# Heavy- and light-chain mutations on a DUF1905 target

The target is a DUF1905 domain-containing protein from unclassified Armatimonadota; DUF marks a domain of unknown function. The binder is an antibody Fv, a heavy-chain and a light-chain variable domain. Every structure here is computed, and the effect of each sequence change is inferred from a structure prediction model's own confidence in the interface, not measured.

Target sequence: MEIPFEAVAFEWRGPAPFLFARLPEEAAAQVRAVARELSYGWGCITCTVTVGDTTVKTSLMPKDGGYLVPLKVDLQRAENLTVDSVVVGTVRLGSG

Starting design: VH: QVQLVQSGAEVKKPGSSVKVSCKASGGSFSKYPISWVRQAPGQGLEWMGGIMLDLGFINYAQKFQGRVTITADESTSTAYMELSSLRSEDTAVYYCARHYMGGGEINGMDIWGQGTMVTVSS VL: DIQMTQSPSTLSASVGDRVTITCRASQSIIDHLAWYQQKPGKAPKLLIYKASTLQSGVPSRFSGSGSGTEFTLTISSLQPDDFATYYCQQYLELPDTFGGGTKVEIK

This is the structural model for those sequences.
């Protein structure tokens, strides 16, 4: 299952800087439709995210009725992502 | 063997804040979800929030949203929970607990701290 | 939020009795349910996770069953060490939520 998205990167303010993108509602709705079957706990869902030429494995994380995509350091470096970057990508769920 | 050791008991006035620490010894905790659970005297267990440090994921129960802050310091293997704007109803034992991660899934809390009594009185 | 309703709230039993505690979820949690034992002044102890998997070191007289919305903890033959309060907890979706507890008392 492949879900395209576009979102603005923002920073989480914890003990280490993390970058996230919030799935827009249309994409979040597609995730919600399959979340109960695919969650490994806490509503989290294993996925791969592709931005530009870079694909990484991560987890979709539920937040405020939607989902966050962690933008890990490897992805940030490869695609030059910083706070306020416009992220255009694809999330892939469920291996079959 | 992993142990979770919490900071000592605290007595607080209404309106103040408390910050409870939870140090993991004998292993890494950054790969495991850590939850904070409280228990008022004679009452049941109440989940406050949790953190998965490796993913940068933090979530709070709605009841505590805006008053609770959960953080962690990987270099010291220590998690923290800070509860602000304390009221008498916040008098409770506060526990940290690590979730078991069997088969790549989040499971129950298999390791618990000893608990930290926080008393809020005027 | 997923509400967990636990019954009974208090149960009186004798050593050797078969004890059954039930836990009901307000919506399906599949099998993402844990059972804990707690004695006064101590932290909870994990007994069962994934509805029916016994935690390492827990006596085989404890068992769990159920899926979806209805779950049961059974103690096949109650021992003196088993007088405690028992909690169920779901961890499928945040926030994690606990049942109200069942206190097992000596008759």
């Amino acid at each position: 299952m492949e879900i395209p998205f576009e979102a603005v990167a923002f920073e989480w303010r914890g003990p280490a800087p993390f970058l996230f993108a919030r799935l827009p509602e249309e994409a979040a709705a597609q995730v919600r439709a399959v979340a109960r079957e695919l969650s490994y706990g806490w509503g989290c869902i294993t996925c791969t995210v592709t931005v530009g030429d870079t694909t990484v494995k991560t987890s979709l994380m539920p937040k405020d009725g939607g989902y966050l995509v962690p933008l890990k350091v490897d992805l940030q470096r490869a695609e030059n992502l910083t706070v306020d970057s416009v992220v255009v990508g694809t999330v892939r769920l469920g291996s079959g | 063997q992993v142990q979770l050791v919490q900071s000592g008991a605290e007595v607080k006035k209404p309106g103040s804040s408390v910050k409870v620490s939870c140090k993991a010894s004998g292993g890494s905790f950054s790969k495991y979800p850590i939850s904070w659970v409280r228990q008022a005297p004679g009452q049941g267990l109440e989940w406050m929030g949790g953190i998965m440090l490796d993913l940068g994921f933090i979530n709070y129960a709605q009841k505590f949203q805006g008053r609770v802050t959960i953080t962690a310091d990987e270099s010291t293997s220590t998690a923290y929970m800070e509860l602000s704007s304390l009221r008498s109803e916040d008098t409770a034992v506060y526990y940290c607990a690590r979730h078991y991660m069997g088969g790549g899934e989040i499971n129950g809390m298999d390791i618990w701290g000893q608990g930290t009594m926080v008393t809020v009185s005027s | 939020d997923i509400q967990m309703t636990q019954s009974p709230s208090t149960l009186s039993a004798s050593v050797g009795d078969r004890v059954t505690i039930t836990c009901r979820a307000s919506q399906s949690i599949i099998d993402h349910l844990a059972w804990y034992q707690q004695k006064p002044g101590k932290a909870p102890k994990l007994l069962i996770y994934k509805a029916s998997t016994l935690q390492s070191g827990v006596p085989s007289r404890f068992s769990g069953s159920g899926s979806g919305t209805e779950f049961t903890l059974t103690i096949s033959s109650l021992q003196p060490d088993d007088f405690a309060t028992y909690y169920c907890q779901q961890y499928l979706e945040l926030p994690d939520t606990f049942g109200g507890g069942t206190k097992v008392e000596i008759k």

Residues are numbered sequentially along each chain, not by an antibody scheme.

## The site

The modelled site centres on the target loop S39 to C44, where W42 offers a large aromatic surface and Y40 a second ring. Around it lie W12, P15, F18, F20, M61 and P62, mostly greasy, with charge from R36, E37 and K63. In the starting design, heavy-chain CDR-H2 covers the greasy side, CDR-H3 runs along Y40 to W42, and the light chain reaches W42 and R36. The starting design is the first incumbent.

## Heavy-chain N59W

Heavy-chain N59 sits in CDR-H2 and lightly touches target P62 and K63. N59W swaps this small polar side chain for a large aromatic one. Predicted binding to the target under N59W is roughly preserved, so the incumbent stays. W59 makes the same light contacts with P62 and K63. The added aromatic surface probably finds little extra to cover.

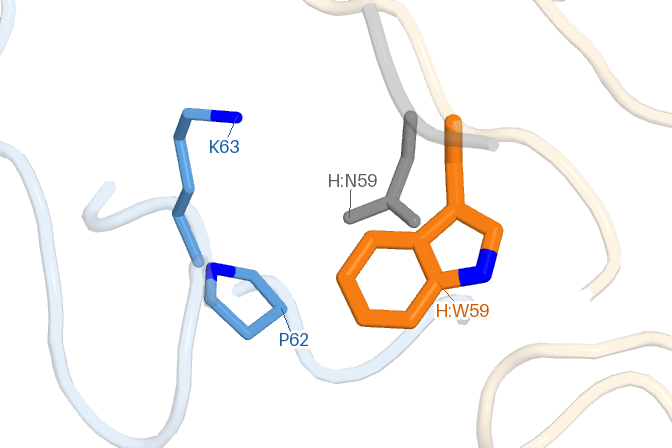
Heavy-chain N59W near target P62 and K63, with the old side chain in gray, the new one in orange and the target's residues in blue. Dashes in these pictures mark polar contacts in a single prediction; the description keeps to bonds found in a majority of the models.

## Heavy-chain H99D

Heavy-chain H99, in CDR-H3, rests against target W42. H99D replaces its ring with a short, negatively charged side chain. The way I see it, H99D is a large predicted loss for binding, and the incumbent stays. The model no longer places this part of the interface with any confidence, so no new contacts can be read from it. A likely reason is that a small acid is a poor partner for tryptophan's broad, mostly nonpolar surface.

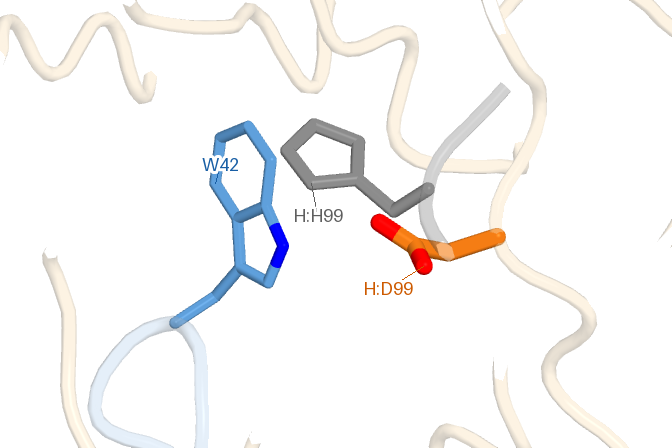
Heavy-chain H99D beside target W42.

## Heavy-chain E105R

Heavy-chain E105, also in CDR-H3, lies against target Y40. E105R turns a negative side chain into a longer, positive one. In the prediction, E105R leaves the hold of the binder on the target plainly tighter than the incumbent's. It is carried forward. R105 touches Y40 only lightly, while light-chain Q27 gains a hydrogen bond to target R36. Positive charge may suit the face of an aromatic ring better than negative charge does, though the contacts alone don't settle it.

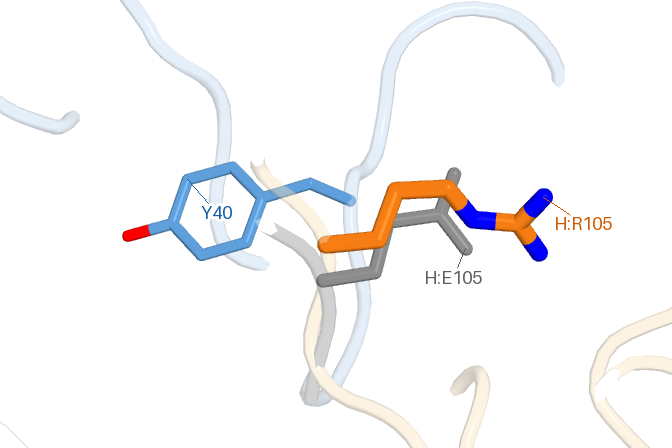
Heavy-chain E105R beside target Y40.

## Heavy-chain P33N

Heavy-chain P33, in CDR-H1, sits against target W42. P33N trades a compact nonpolar residue for a polar one. Predicted binding to the target under P33N is about as good as before, and the incumbent is kept. N33 has no lasting contact with the target, and light-chain D96 loses its packing against W42. In exchange, heavy-chain M52 reaches C44 and the backbone of light-chain L92 bonds to S39. These gains may offset the losses.

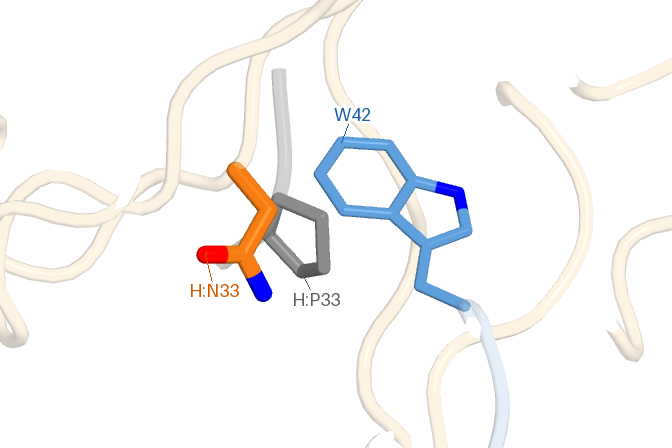
Heavy-chain P33N beside target W42.

## Heavy-chain D54S

Heavy-chain D54 is in CDR-H2, at the edge of the interface, with only a slight contact to target F18. D54S removes its charge and shortens it. The way I see it, D54S is a non-event for predicted binding, and it is not adopted. S54 touches F18 just as slightly. Light-chain Q27 now packs against R36, while D96 gives up its packing on W42. A side chain this peripheral probably has little to contribute either way.

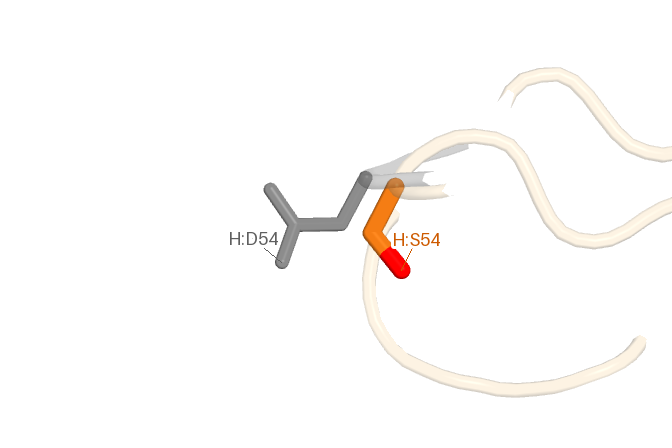
Heavy-chain D54S, with no target residue close enough to be drawn.

## Light-chain H32W

Light-chain H32, in CDR-L1, lightly touches target S39, Y40 and G41. H32W enlarges the ring. In the model, H32W leaves the hold of the binder on the target about as it was, so the incumbent stands. W32 packs more fully against Y40 and G41, but Q27 loses its hydrogen bond to R36 and Y91 its backbone pairing with W42. Heavy-chain L55 also moves from M61 to S59. The extra aromatic contact seems to be paid for elsewhere.

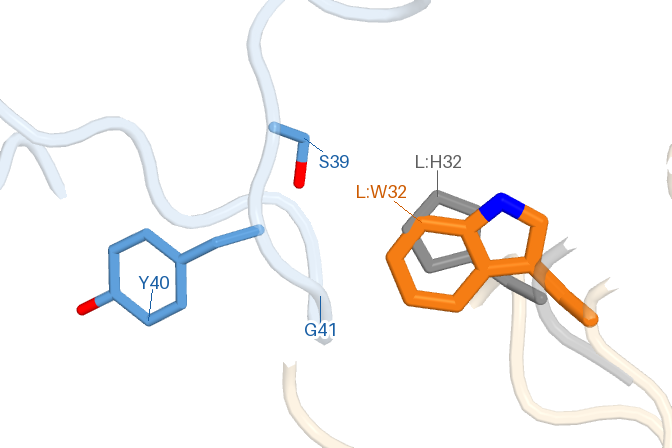
Light-chain H32W near target S39, Y40 and G41.

## Heavy-chain G50Y / light-chain L94M

Heavy-chain G50, in CDR-H2, just meets target W42; light-chain L94, in CDR-L3, packs against the same tryptophan. G50Y adds a large ring, and L94M swaps one nonpolar side chain for a more flexible one. Predicted binding to the target under G50Y/L94M is impaired, and neither mutation is kept. Y50 packs on W42, but M94 makes only light contact, and heavy-chain F57 leaves W42 for F20 and L68. The bulk of Y50 may crowd its neighbours, though the pair cannot be separated here.

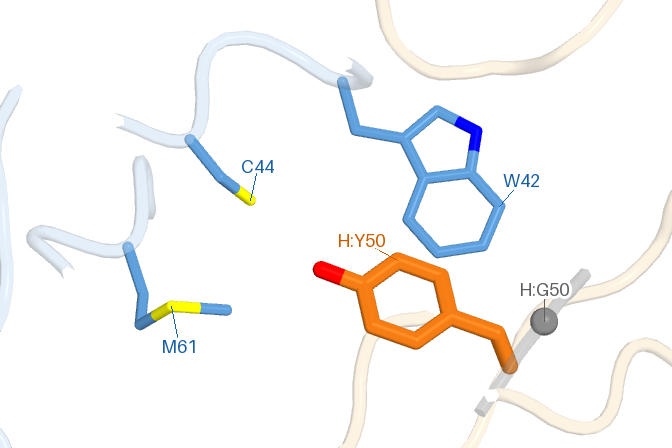
Heavy-chain G50Y near target W42, C44 and M61.

## Heavy-chain I58F / N59Y

Heavy-chain I58 packs on target W12 and P15, while its neighbour N59 lightly touches P62. I58F/N59Y makes both aromatic. The way I see it, I58F/N59Y is a non-event for predicted binding, and the incumbent remains. F58 keeps W12 but gives up P15, and Y59 settles on nothing in the target. Phenylalanine is still nonpolar, which probably lets it stand in for isoleucine beside W12.

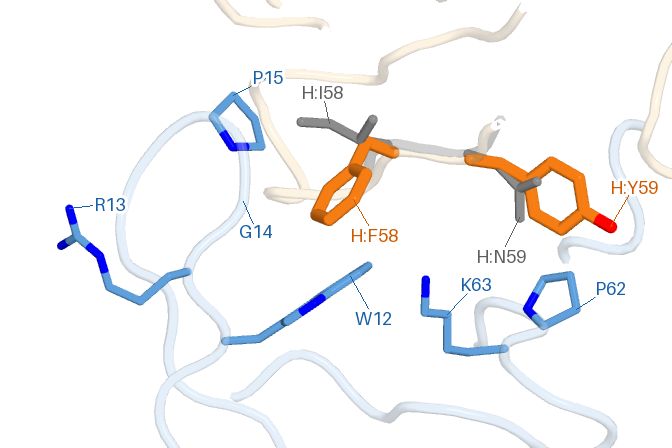
Heavy-chain I58F and N59Y near target W12, R13, G14, P15, P62 and K63.

## Heavy-chain S35N

Heavy-chain S35, in CDR-H1, has a faint contact with target W42. S35N substitutes a somewhat larger polar side chain. The predicted hold on the target under S35N is about the incumbent's, and the mutation is not carried forward. N35 touches W42 as faintly as S35 does. Light-chain L92 gains a backbone hydrogen bond to S39, and D96 loses its packing on W42. One small polar residue probably serves here much like another.

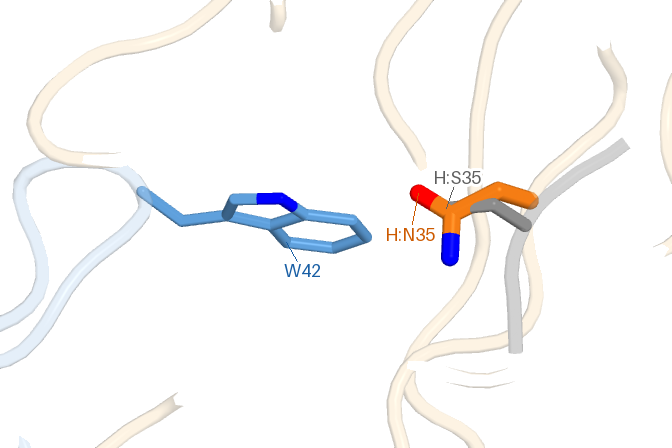
Heavy-chain S35N beside target W42.

## Heavy-chain F57L

Heavy-chain F57, in CDR-H2, packs on target W42 and M61. F57L keeps the side chain nonpolar but removes the ring. Predicted binding to the target under F57L is essentially preserved, and the incumbent stays. L57 holds both W42 and M61, and L55 adds a contact with S59. This suggests that greasy character matters more here than aromaticity.

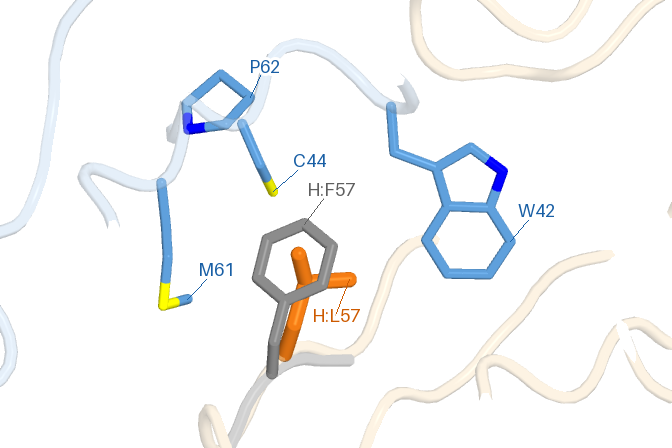
Heavy-chain F57L near target W42, C44, M61 and P62.

## Heavy-chain G56Y / G104R

Heavy-chain G56, in CDR-H2, brushes target W12, F18 and F20; G104, in CDR-H3, brushes Y40. G56Y/G104R gives both glycines large side chains. The way I see it, G56Y/G104R is a predicted loss for binding, and both glycines stay. Y56 packs on P15, A16 and F18, and the R104 side chain hydrogen-bonds to the backbone of target G96. New contacts therefore don't explain the result. Added bulk may strain the fit, but neither mutation can be blamed alone.

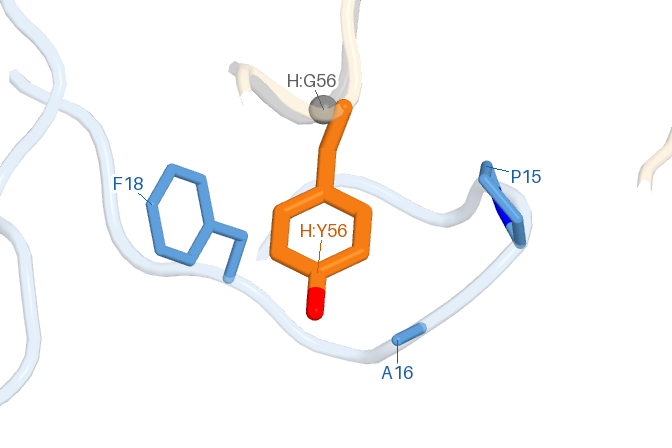
Heavy-chain G56Y near target P15, A16 and F18.

## Heavy-chain G50P

Heavy-chain G50 returns, still in light contact with target W42. G50P puts a rigid, nonpolar ring there, this time with no second mutation. In the prediction, G50P leaves the hold of the binder on the target looser than the incumbent's, and it is dropped. P50 packs on W42, yet the light chain loses the Q27 bond to R36 and the Y91 backbone pairing with W42. Both losses also accompany H32W, which costs nothing overall, so they are not a full explanation. Glycine's small size may be what this spot needs.

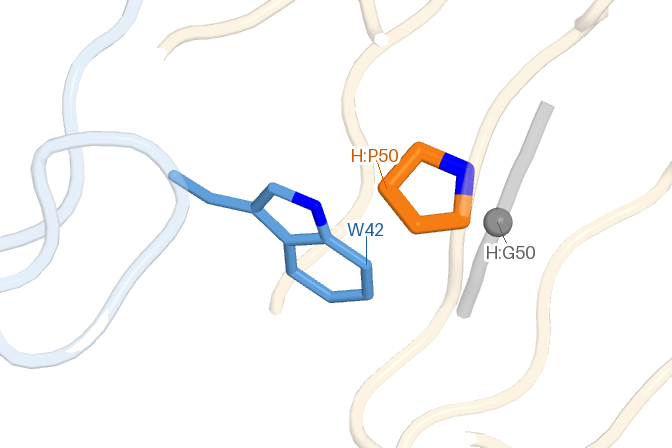
Heavy-chain G50P beside target W42.

## Light-chain E93L

Light-chain E93, in CDR-L3, forms a salt bridge with target R36. E93L gives up that charge for a nonpolar side chain. Predicted binding to the target under E93L is improved, and L93 joins R105 in the incumbent. L93 lightly touches S39, W42 and G43. Across the interface, the backbone of heavy-chain I58 bonds to K63, the N59 side chain bonds to the backbone of P62, and light-chain L92 bonds to S39 through its backbone. A nonpolar residue may sit more easily near W42, and that could outweigh the lost salt bridge.

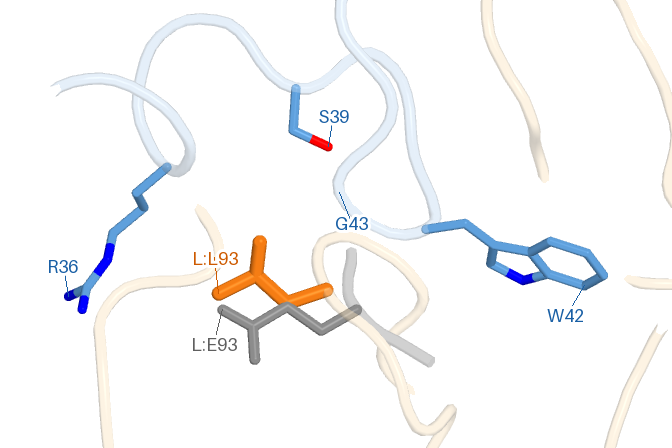
Light-chain E93L near target R36, S39, W42 and G43.

## Light-chain Q55H / Y91N

Light-chain Q55, in CDR-L2, has no lasting contact with the target, while Y91, in CDR-L3, pairs with W42 backbone to backbone. Q55H/Y91N changes both. The way I see it, Q55H/Y91N is a predicted gain for binding, and both are carried forward. H55 still contacts nothing, and N91 keeps the backbone pairing. Heavy-chain W47 now packs on W42 and light-chain H32 on Y40. The smaller N91 may leave room for this, but the two mutations are not tested apart.

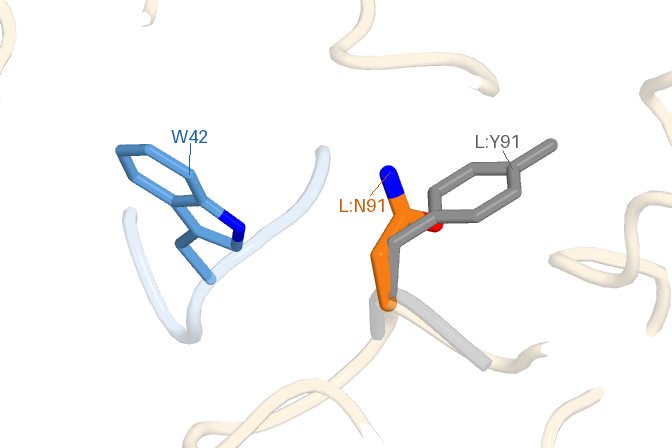
Light-chain Y91N beside target W42.

## Heavy-chain R105K / light-chain L93E

Heavy-chain R105 now packs on target Y40, and light-chain L93 lightly touches A35, R36, S39, W42 and G43. R105K keeps the positive charge on a different side chain; L93E restores the original acid. In the model, R105K/L93E leaves the hold of the binder on the target looser than the incumbent's, and both are rejected. K105 touches Y40 only lightly. E93 regains its salt bridge with R36, but the bonds from I58 to K63 and N59 to P62 disappear. The salt bridge apparently doesn't compensate, though the share of each mutation is unknown.

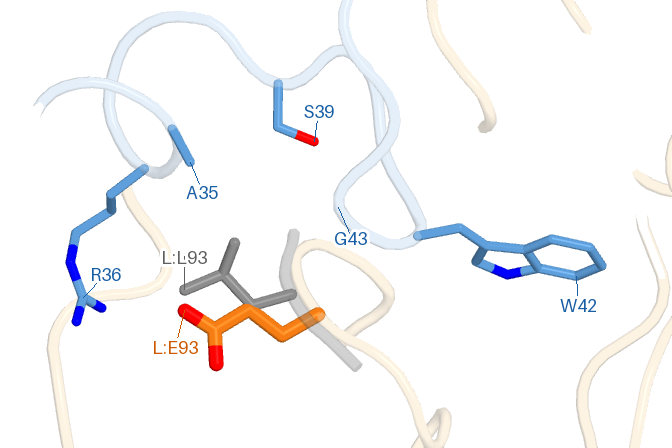
Light-chain L93E near target A35, R36, S39, W42 and G43.

## Heavy-chain D54I / light-chain L93M

Heavy-chain D54 still only grazes target F18, and light-chain L93 keeps its light contacts around R36 and W42. D54I/L93M places a nonpolar side chain at each position. Predicted binding to the target under D54I/L93M is about the same, so the incumbent stays. I54 grazes F18 as before. M93 packs on A35, R36 and G43, while S28 loses its backbone bond to R36. Leucine and methionine are both nonpolar, which probably makes them near equivalents here.

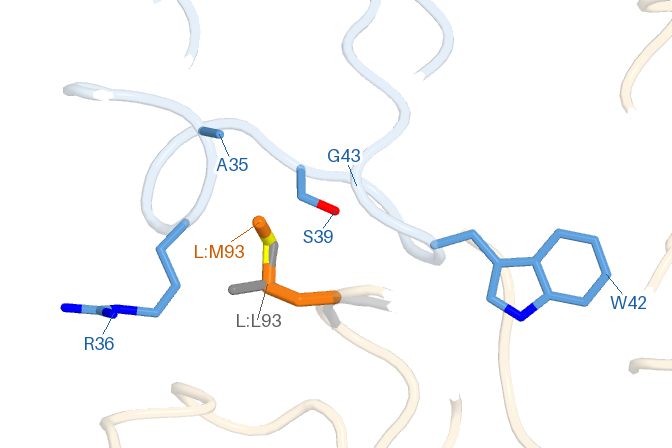
Light-chain L93M near target A35, R36, S39, W42 and G43.

## The final design

The overall best carries heavy-chain E105R and light-chain E93L, Q55H and Y91N. Its predicted binding is far better than the starting design's, and the model is confident in the interface. Whether it binds in reality is unknown.

Final design: VH: QVQLVQSGAEVKKPGSSVKVSCKASGGSFSKYPISWVRQAPGQGLEWMGGIMLDLGFINYAQKFQGRVTITADESTSTAYMELSSLRSEDTAVYYCARHYMGGGRINGMDIWGQGTMVTVSS VL: DIQMTQSPSTLSASVGDRVTITCRASQSIIDHLAWYQQKPGKAPKLLIYKASTLHSGVPSRFSGSGSGTEFTLTISSLQPDDFATYYCQQNLLLPDTFGGGTKVEIK

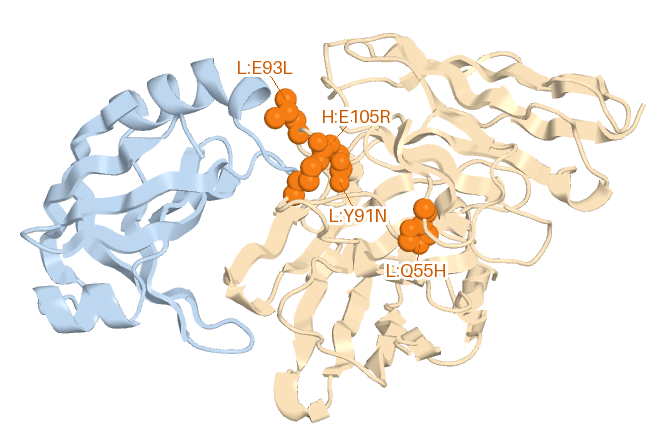
The whole final complex, with the target in pale blue, the binder in pale orange, and the side chains that differ from the start as orange spheres.

## What this target wants from a binder

The predictions favor a binder built around target W42. Heavy-chain 99 carries much of that contact: histidine suits it, and aspartate is the costliest change seen. Heavy-chain 50 is best left as glycine, since proline alone is worse and tyrosine is worse in a pair. Glycines at 56 and 104 also look worth keeping, though they are only tested together.

On the greasy side, heavy-chain 57 needs a nonpolar side chain, and phenylalanine or leucine will do. Position 58 accepts isoleucine or, in a pair, phenylalanine against W12. Heavy-chain 33, 35, 54 and 59 tolerate the changes tried, as does light-chain 32, so they offer freedom more than gain.

Near Y40, arginine at heavy-chain 105 is favored over glutamate; lysine does worse, but only alongside another change. At light-chain 93, leucine is favored over glutamate and methionine appears equivalent, so a salt bridge to R36 is not worth pursuing for its own sake. Asparagine at light-chain 91 preserves the backbone pairing with W42, though its gain is shared with H55. Above all, avoid an acid against W42 and bulk where glycine fits, even when the new side chain appears to add contact.